A binder to LscR faces a problem of mixed chemistry. The site is largely helical, and it sets hydrophobic side chains such as I12, L16, L79 and V83 beside polar and charged ones such as E11, Q15 and E19. A binder has to cover the first kind without stripping water from the second and offering nothing in return.

The target sequence was: MQTTGSHGMNEILDQLRKEFATPCPSLSAVRERYFSHLSNDRNLLRKINAGRIDLKVSRTGGSRQGHPFVYLHDLAKYLSAIVTNRAA

The starting binder, a nanobody numbered sequentially along its chain, was: QVQLQESGGGLVQAGGSLRLSCAVSGITVSTAVSYWYRQAPGKQRELVAIILPAGSTAYADSAKGRFTISRDNTKNTVYLQMDNLKPEDTAVYYCNALRGSEPYWGQGTQVTVSS

Predicted complex (target, then binder):
């Protein structure tokens, strides 16, 4: 899917920065706000790993054993990418 | 069953105002990201405004200062107040709600701005 460019993403990113007060909230914090229908992080990670949710998740220390978190830039990209080419 | 129904479109003179409504059923709008898009004839659908679950808003450059997205959680409804309308705002306006990975779209409402 091609994005429409970065102008809407910058506005979204600015609002996310105000909302979370950190550039890299935990996966749990993101889930509670944007994926609140999913009851736990494992369910969210399963959908991400299956390609159902195109959201980049990072880990502390860069390792699979690290705690999962999401850079706000990546969350903004996800929210902006939904804008294009999605029909009911 | 999730449904979104836009209303409030119509014909208006340049410089005028319209308020679009998007009545939502089947999901709670405060848990979703809500969007307004528009599509003019022969053009791609473009983002106009977004309201995040926490209530923060963002706008496309073409809408800033003239359009305001808002939400009434008790009526489960999203609004787009459009002021100082211009002929280039002529388009079908669509609301869209995203909860997680599943977007839900309305049918659209026509806005026509005459000079």
């Amino acid at each position: 899917m091609q994005t429409t460019g970065s102008h809407g993403m910058n506005e979204i990113l600015d609002q996310l920065r105000k909302e979370f007060a950190t550039p890299c909230p935990s996966l749990s914090a993101v889930r509670e706000r944007y994926f609140s229908h999913l009851s736990n992080d494992r369910n969210l990670l399963r959908k991400i790993n299956a390609g159902r949710i195109d959201l980049k998740v990072s880990r502390t220390g860069g390792s699979r054993q690290g705690h999962p978190f999401v850079y706000l830039h990546d969350l903004a990209k996800y929210l902006s990418a939904i804008v294009t080419n999605r029909a009911a | 069953q999730v449904q979104l129904q836009e209303s409030g479109g119509g014909l208006v003179q340049a410089g005028g105002s319209l308020r679009l409504s998007c009545a939502v059923s089947g999901i709670t709008v405060s848990t979703a990201v809500s969007y307004w898009y528009r599509q003019a004839p022969g053009k791609q659908r473009e983002l106009v405004a977004i309201i995040l679950p926490a209530g923060s808003t963002a706008y496309a450059d073409s809408a800033k200062g003239r359009f305001t997205i808002s939400r009434d959680n008790t009526k489960n409804t999203v609004y787009l107040q459009m002021d100082n309308l211009k002929p280039e705002d002529t388009a079908v306006y669509y609301c869209n709600a995203l909860r997680g990975s599943e977007p839900y779209w309305g049918q659209g409402t026509q806005v026509t701005v005459s000079s």

Every structure and binding outcome here came from prediction, and nothing was measured. Each variant was made from the working design, the best so far, and compared with it.

## Variant 1: L52->K

Binder L52, in CDR2, lightly brushed target Q15, L16, E19 and Y34. The L52->K variant's predicted binding underperformed that of the working design. No reliable pose emerged. Lysine might have paired with target E19, but the cost of placing a charge near L16 and Y34 probably mattered more.

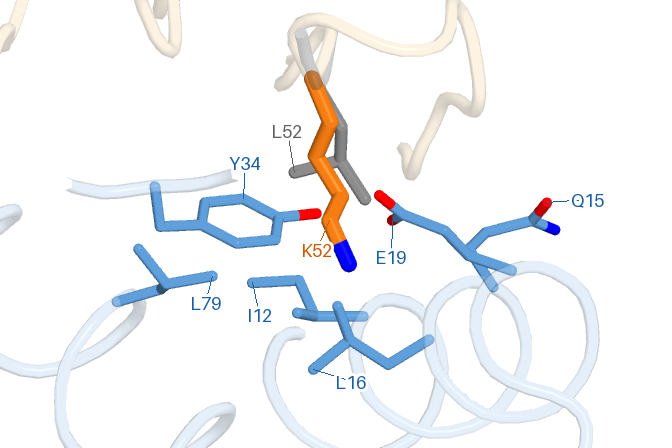
L52->K overlaid on the earlier pose near target Q15, L16, E19 and Y34, with the old side chain gray, the new one orange and target residues blue. Throughout, dashed lines are the polar contacts of just the one model drawn; the text follows the consensus of the predictions, so the two can differ.

## Variant 2: L52->D

The same lightly touching leucine became aspartate. Predicted binding after L52->D was worse than that of the working design, and the binder could not be placed with confidence. Since both charges had fared poorly, the position seemed to prefer a nonpolar group.

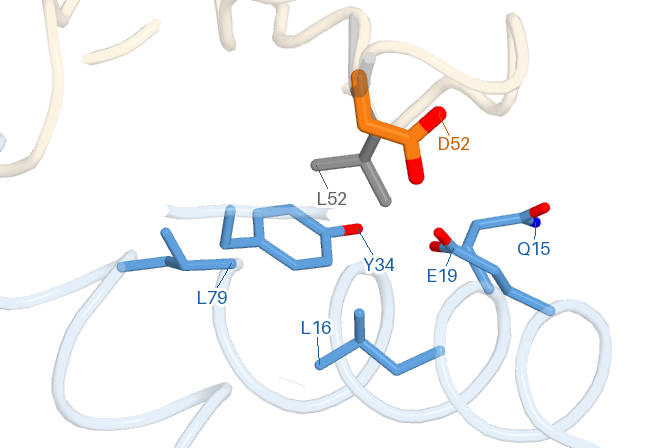
L52->D overlaid on the earlier pose near target Q15, L16, E19 and Y34.

## Variant 3: L52->I

Isoleucine offered the same size and a similar hydrophobicity at the edge of target L16 and Y34. Judged against the working design, L52->I conferred diminished predicted binding, again without a dependable pose. Isoleucine branches closer to the backbone than leucine, so shape apparently counted too.

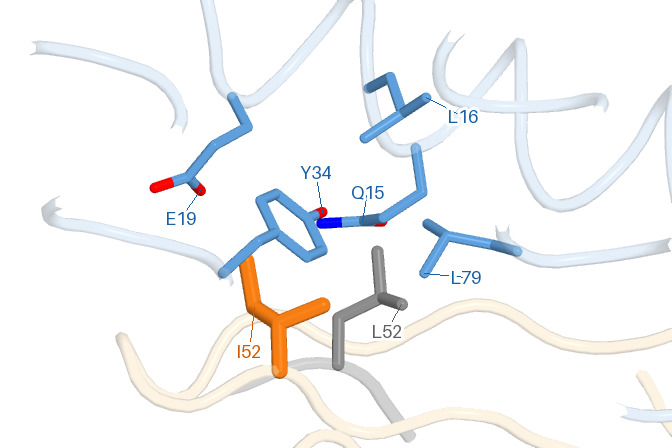
L52->I near target Q15, L16, E19 and Y34.

## Variant 4: L98->V

Binder L98, in CDR3, rested against target I82. Compared with the working design, L98->V produced looser predicted binding. The modelled complex was uncertain, but the shorter valine may have fallen short of the hydrophobic surface that leucine reached.

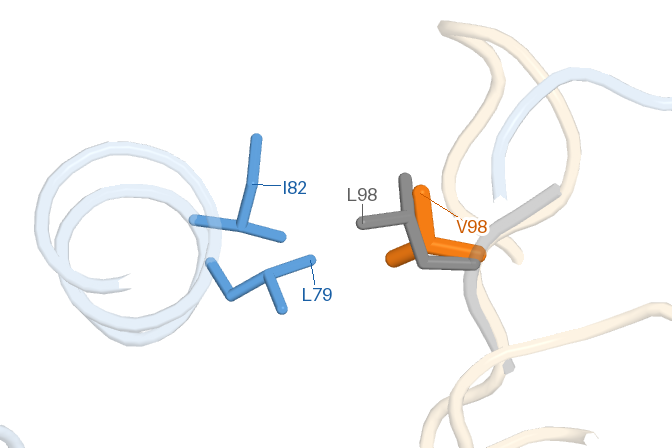
L98->V overlaid on the earlier pose near target L79 and I82.

## Variant 5: A58->D

Binder A58, in CDR2, lay against target E11. The A58->D variant was predicted to underperform the working design. It yielded no trustworthy pose, plausibly because a carboxylate beside E11 brought like charges together. After these variants, the starting sequence was still the working design.

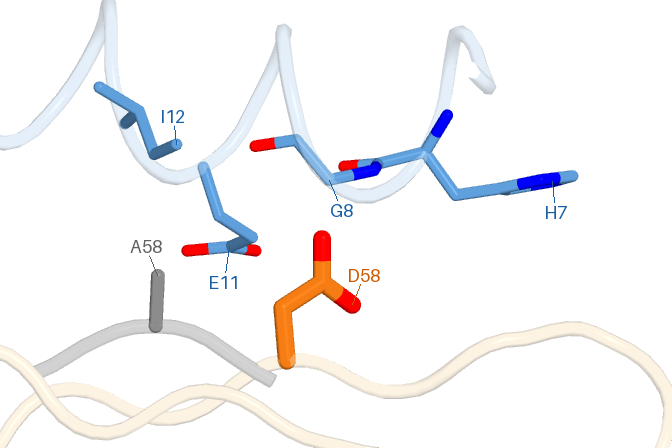
A58->D near target H7, G8, E11 and I12.

## Variant 6: T57->P

Binder T57, in CDR2, only grazed target Q15. Predicted binding after T57->P was far better than that of the working design, and the mutation was carried forward.

The backbone of P57 hydrogen-bonded to target Q15, and binder A58 gained contact with target I12, while binder P103 left target R86. Proline restricts backbone rotation, so it may have held this stretch in a shape suited to the target helix.

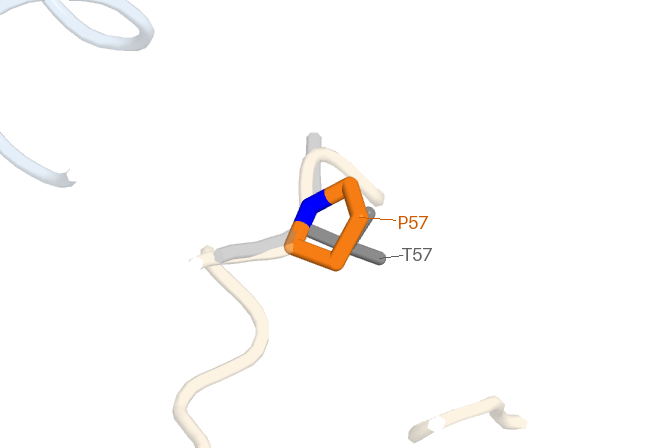
T57->P, with no target residue close enough to be drawn.

## Variant 7: P53->I

Binder P53, also in CDR2, sat against target Y34. Judged against the working design, P53->I conferred improved predicted binding and was kept. The isoleucine touched target R33 as well as Y34. It probably covered more of the aromatic ring and the arginine's aliphatic stem while staying compact.

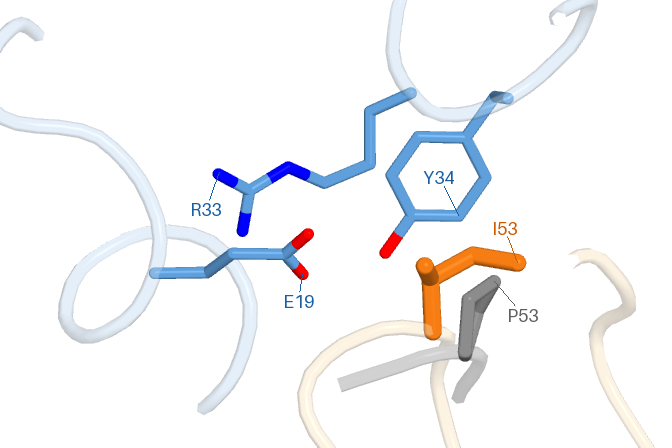
P53->I near target E19, R33 and Y34.

## Variant 8: L52->F

Binder L52 by now nestled against target Q15 and L16. Compared with the working design, L52->F produced much looser predicted binding, with no convincing pose. The ring was probably too bulky. Together with the lysine, aspartate and isoleucine results, this suggested a space fitted closely to leucine.

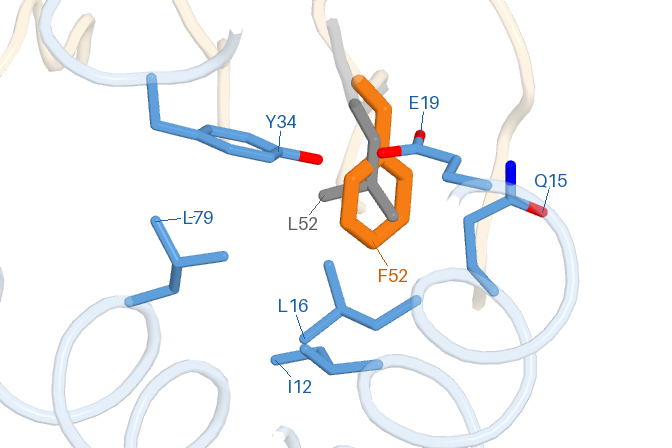
L52->F near target I12, Q15, L16, E19, Y34 and L79.

## Variant 9: E102->Y

Binder E102, in CDR3, made glancing contact with target H37. The E102->Y variant's computed binding fell below the working design's. Tyrosine found no lasting partner, binder R99 lost touch with target H37, and the hydrogen bond from binder P57 to target Q15 disappeared. Losses in both loops hinted that the whole binder had shifted.

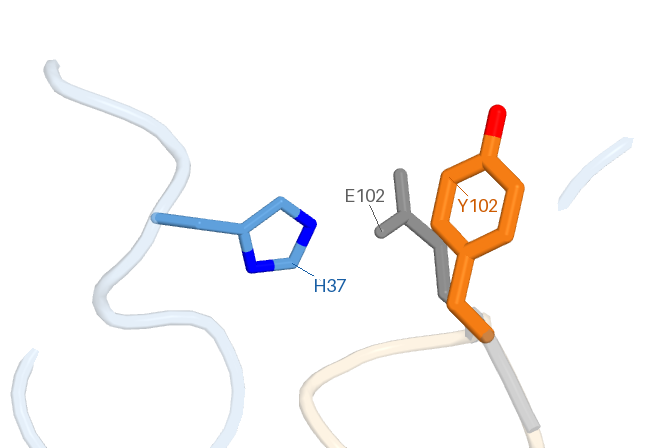
E102->Y near target H37.

## Variant 10: I53->W

Binder I53 lay across target R33 and Y34. Predicted binding after I53->W was far worse than that of the working design. Tryptophan kept both neighbors and even added a hydrogen bond to the backbone of R33, so the contacts did not explain the result. Its bulk may have imposed strain that proline and isoleucine avoided.

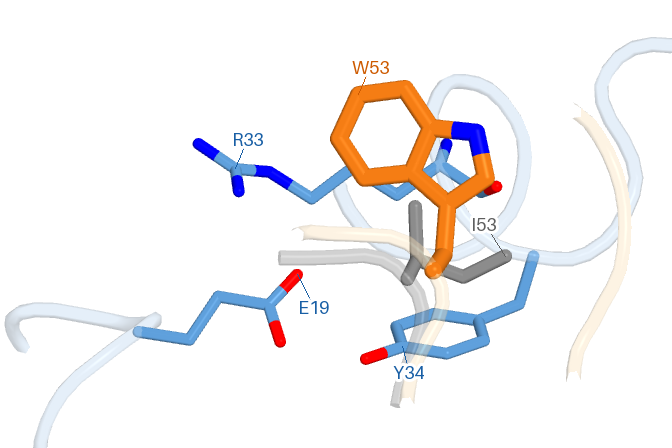
I53->W near target E19, R33 and Y34.

## Variant 11: I50->P

Binder I50, in CDR2, leaned on target I12. Judged against the working design, I50->P weakened predicted binding. Proline still touched I12, and binder L52 now reached it too, so no lost contact accounted for the decline. Proline lacks a backbone NH and may have disturbed the strand leading into the loop.

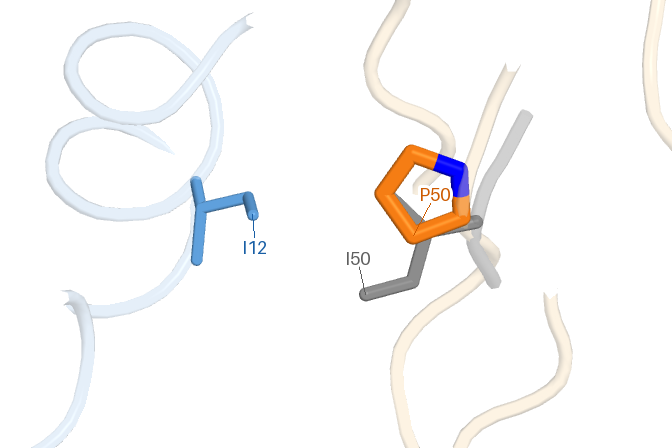
I50->P near target I12.

## Variant 12: S101->D

Binder S101, in CDR3, touched the target's I53. Compared with the working design, S101->D produced tighter predicted binding, and it was carried forward.

Aspartate retained that contact, hydrogen-bonded to target H37 and formed a salt bridge with target K47. Binder E102 also settled against H37. The carboxylate likely repaid the cost of losing water because a donor and a positive charge were both within reach.

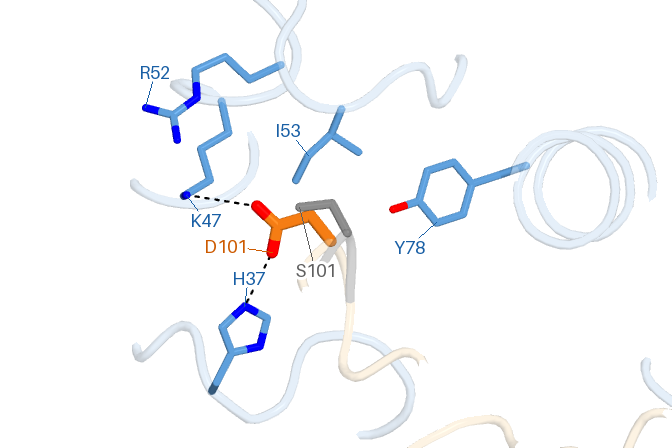
S101->D near target H37, K47, R52, I53 and Y78.

## Variant 13: Y35->Q

Binder Y35, in CDR1, hydrogen-bonded to the backbone of target L79. The Y35->Q variant was predicted to bind less well than the working design. Glutamine preserved the bond, leaving no clear cause among the contacts. The rigid ring may have filled space or positioned the donor better than a flexible amide could.

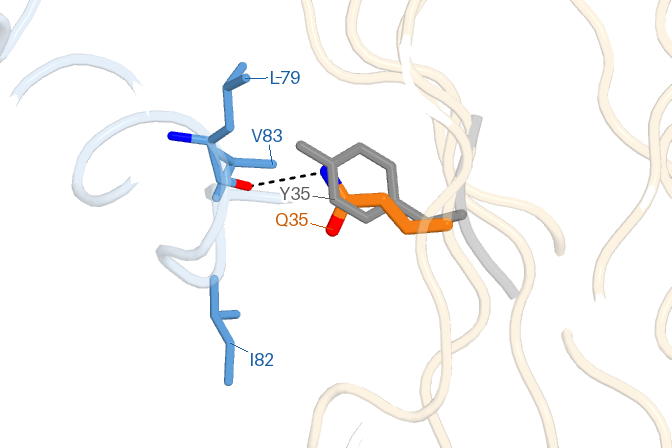
Y35->Q near target L79, I82 and V83.

## Variant 14: D101->R

Binder D101 engaged target H37, K47 and I53. Predicted binding after D101->R was far worse than that of the working design.

Arginine gave up those partners and lay against target R52. The backbone hydrogen bond between binder G100 and target Y34 vanished, as did binder E102's contact with target H37. The ordering of aspartate over serine over arginine fitted a positively charged patch on the target.

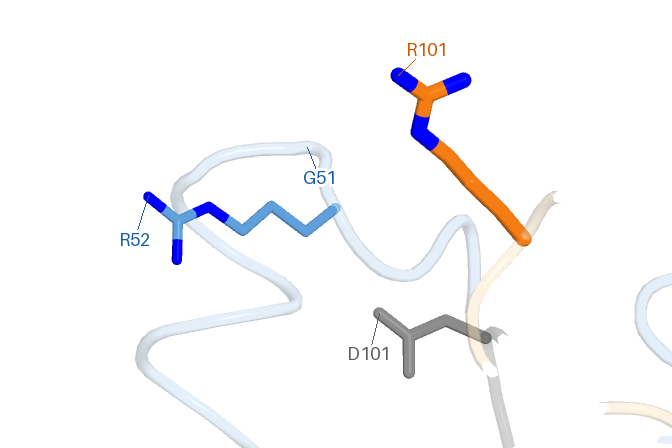
D101->R near target G51 and R52, with the old binder overlaid on the new pose.

## Variant 15: G100->R

Binder G100, in CDR3, used its backbone to hydrogen-bond with target Y78 and with the backbone of target Y34. Judged against the working design, G100->R greatly diminished predicted binding.

Both bonds were lost. R100 instead lay against target H37 and bonded to it through its own backbone, while binder R99 and E102 lost that histidine. Binder L98 and D101 gained contacts with target Y78 and F35, respectively. The loop had apparently rearranged, perhaps because its close approach depended on glycine's small size and flexibility.

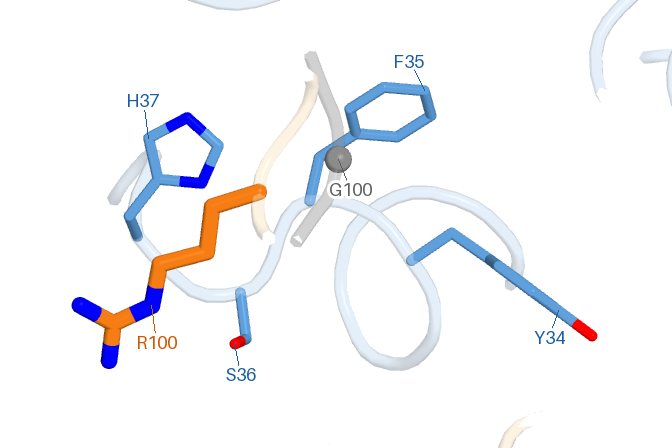
G100->R near target Y34, F35, S36 and H37.

## Variant 16: L98->D

Binder L98 at this stage just skimmed target Y78 and L79. Compared with the working design, L98->D produced much looser predicted binding.

Aspartate formed a salt bridge with target R86, binder D61 hydrogen-bonded to target H7, and the backbone of binder R99 bonded to target H37. These gains did not explain the outcome. As with valine, the likely cost was the loss of leucine's nonpolar reach, here compounded by a charge near hydrophobic residues.

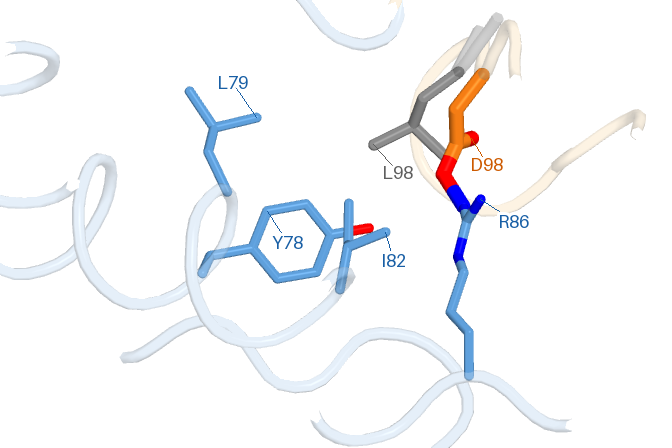
L98->D near target Y78, L79, I82 and R86.

## The final design

The best design combined T57->P, P53->I and S101->D. It had a confidently modelled interface and was predicted to bind far better than the start.

Its sequence was: QVQLQESGGGLVQAGGSLRLSCAVSGITVSTAVSYWYRQAPGKQRELVAIILIAGSPAYADSAKGRFTISRDNTKNTVYLQMDNLKPEDTAVYYCNALRGDEPYWGQGTQVTVSS

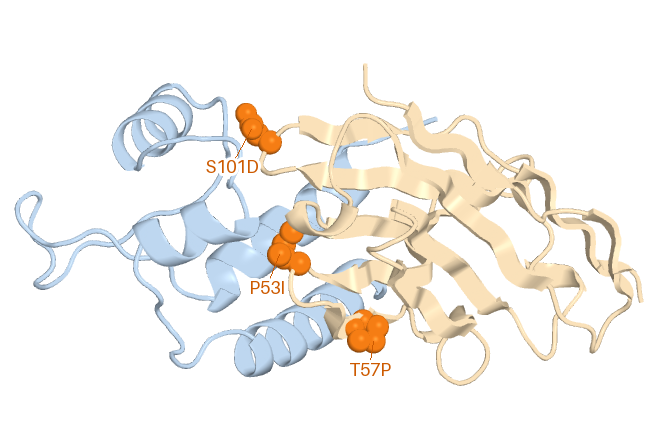
The final complex, with the target pale blue, the binder pale orange and side chains that differ from the start as orange spheres.

## What LscR wants from a binder

The predictions favored a CDR2 closely fitted to the target helix from E11 to E19 and to nearby R33 and Y34. On the binder, this meant isoleucine at 50, leucine at 52, a medium-sized hydrophobic residue at 53, proline at 57 and a small, uncharged residue at 58. Framework K64 supplied a salt bridge to target E11, and L47 covered target V83, though neither was varied.

Elsewhere on the binder, the predictions favored tyrosine at 35 toward target L79, leucine at 98, glycine at 100 for backbone bonds to target Y34 and Y78, aspartate at 101 for target H37 and K47, and glutamate at 102 beside H37.

They disfavored large aromatics at binder positions 52, 53 and 102, charge at 52, acids at 58 and 98, arginine at 100 or 101, and proline at 50. Even conservative swaps of the two leucines were costly. A new hydrogen bond or salt bridge did not by itself improve predicted binding, and seemed to help only where the surrounding fit was preserved.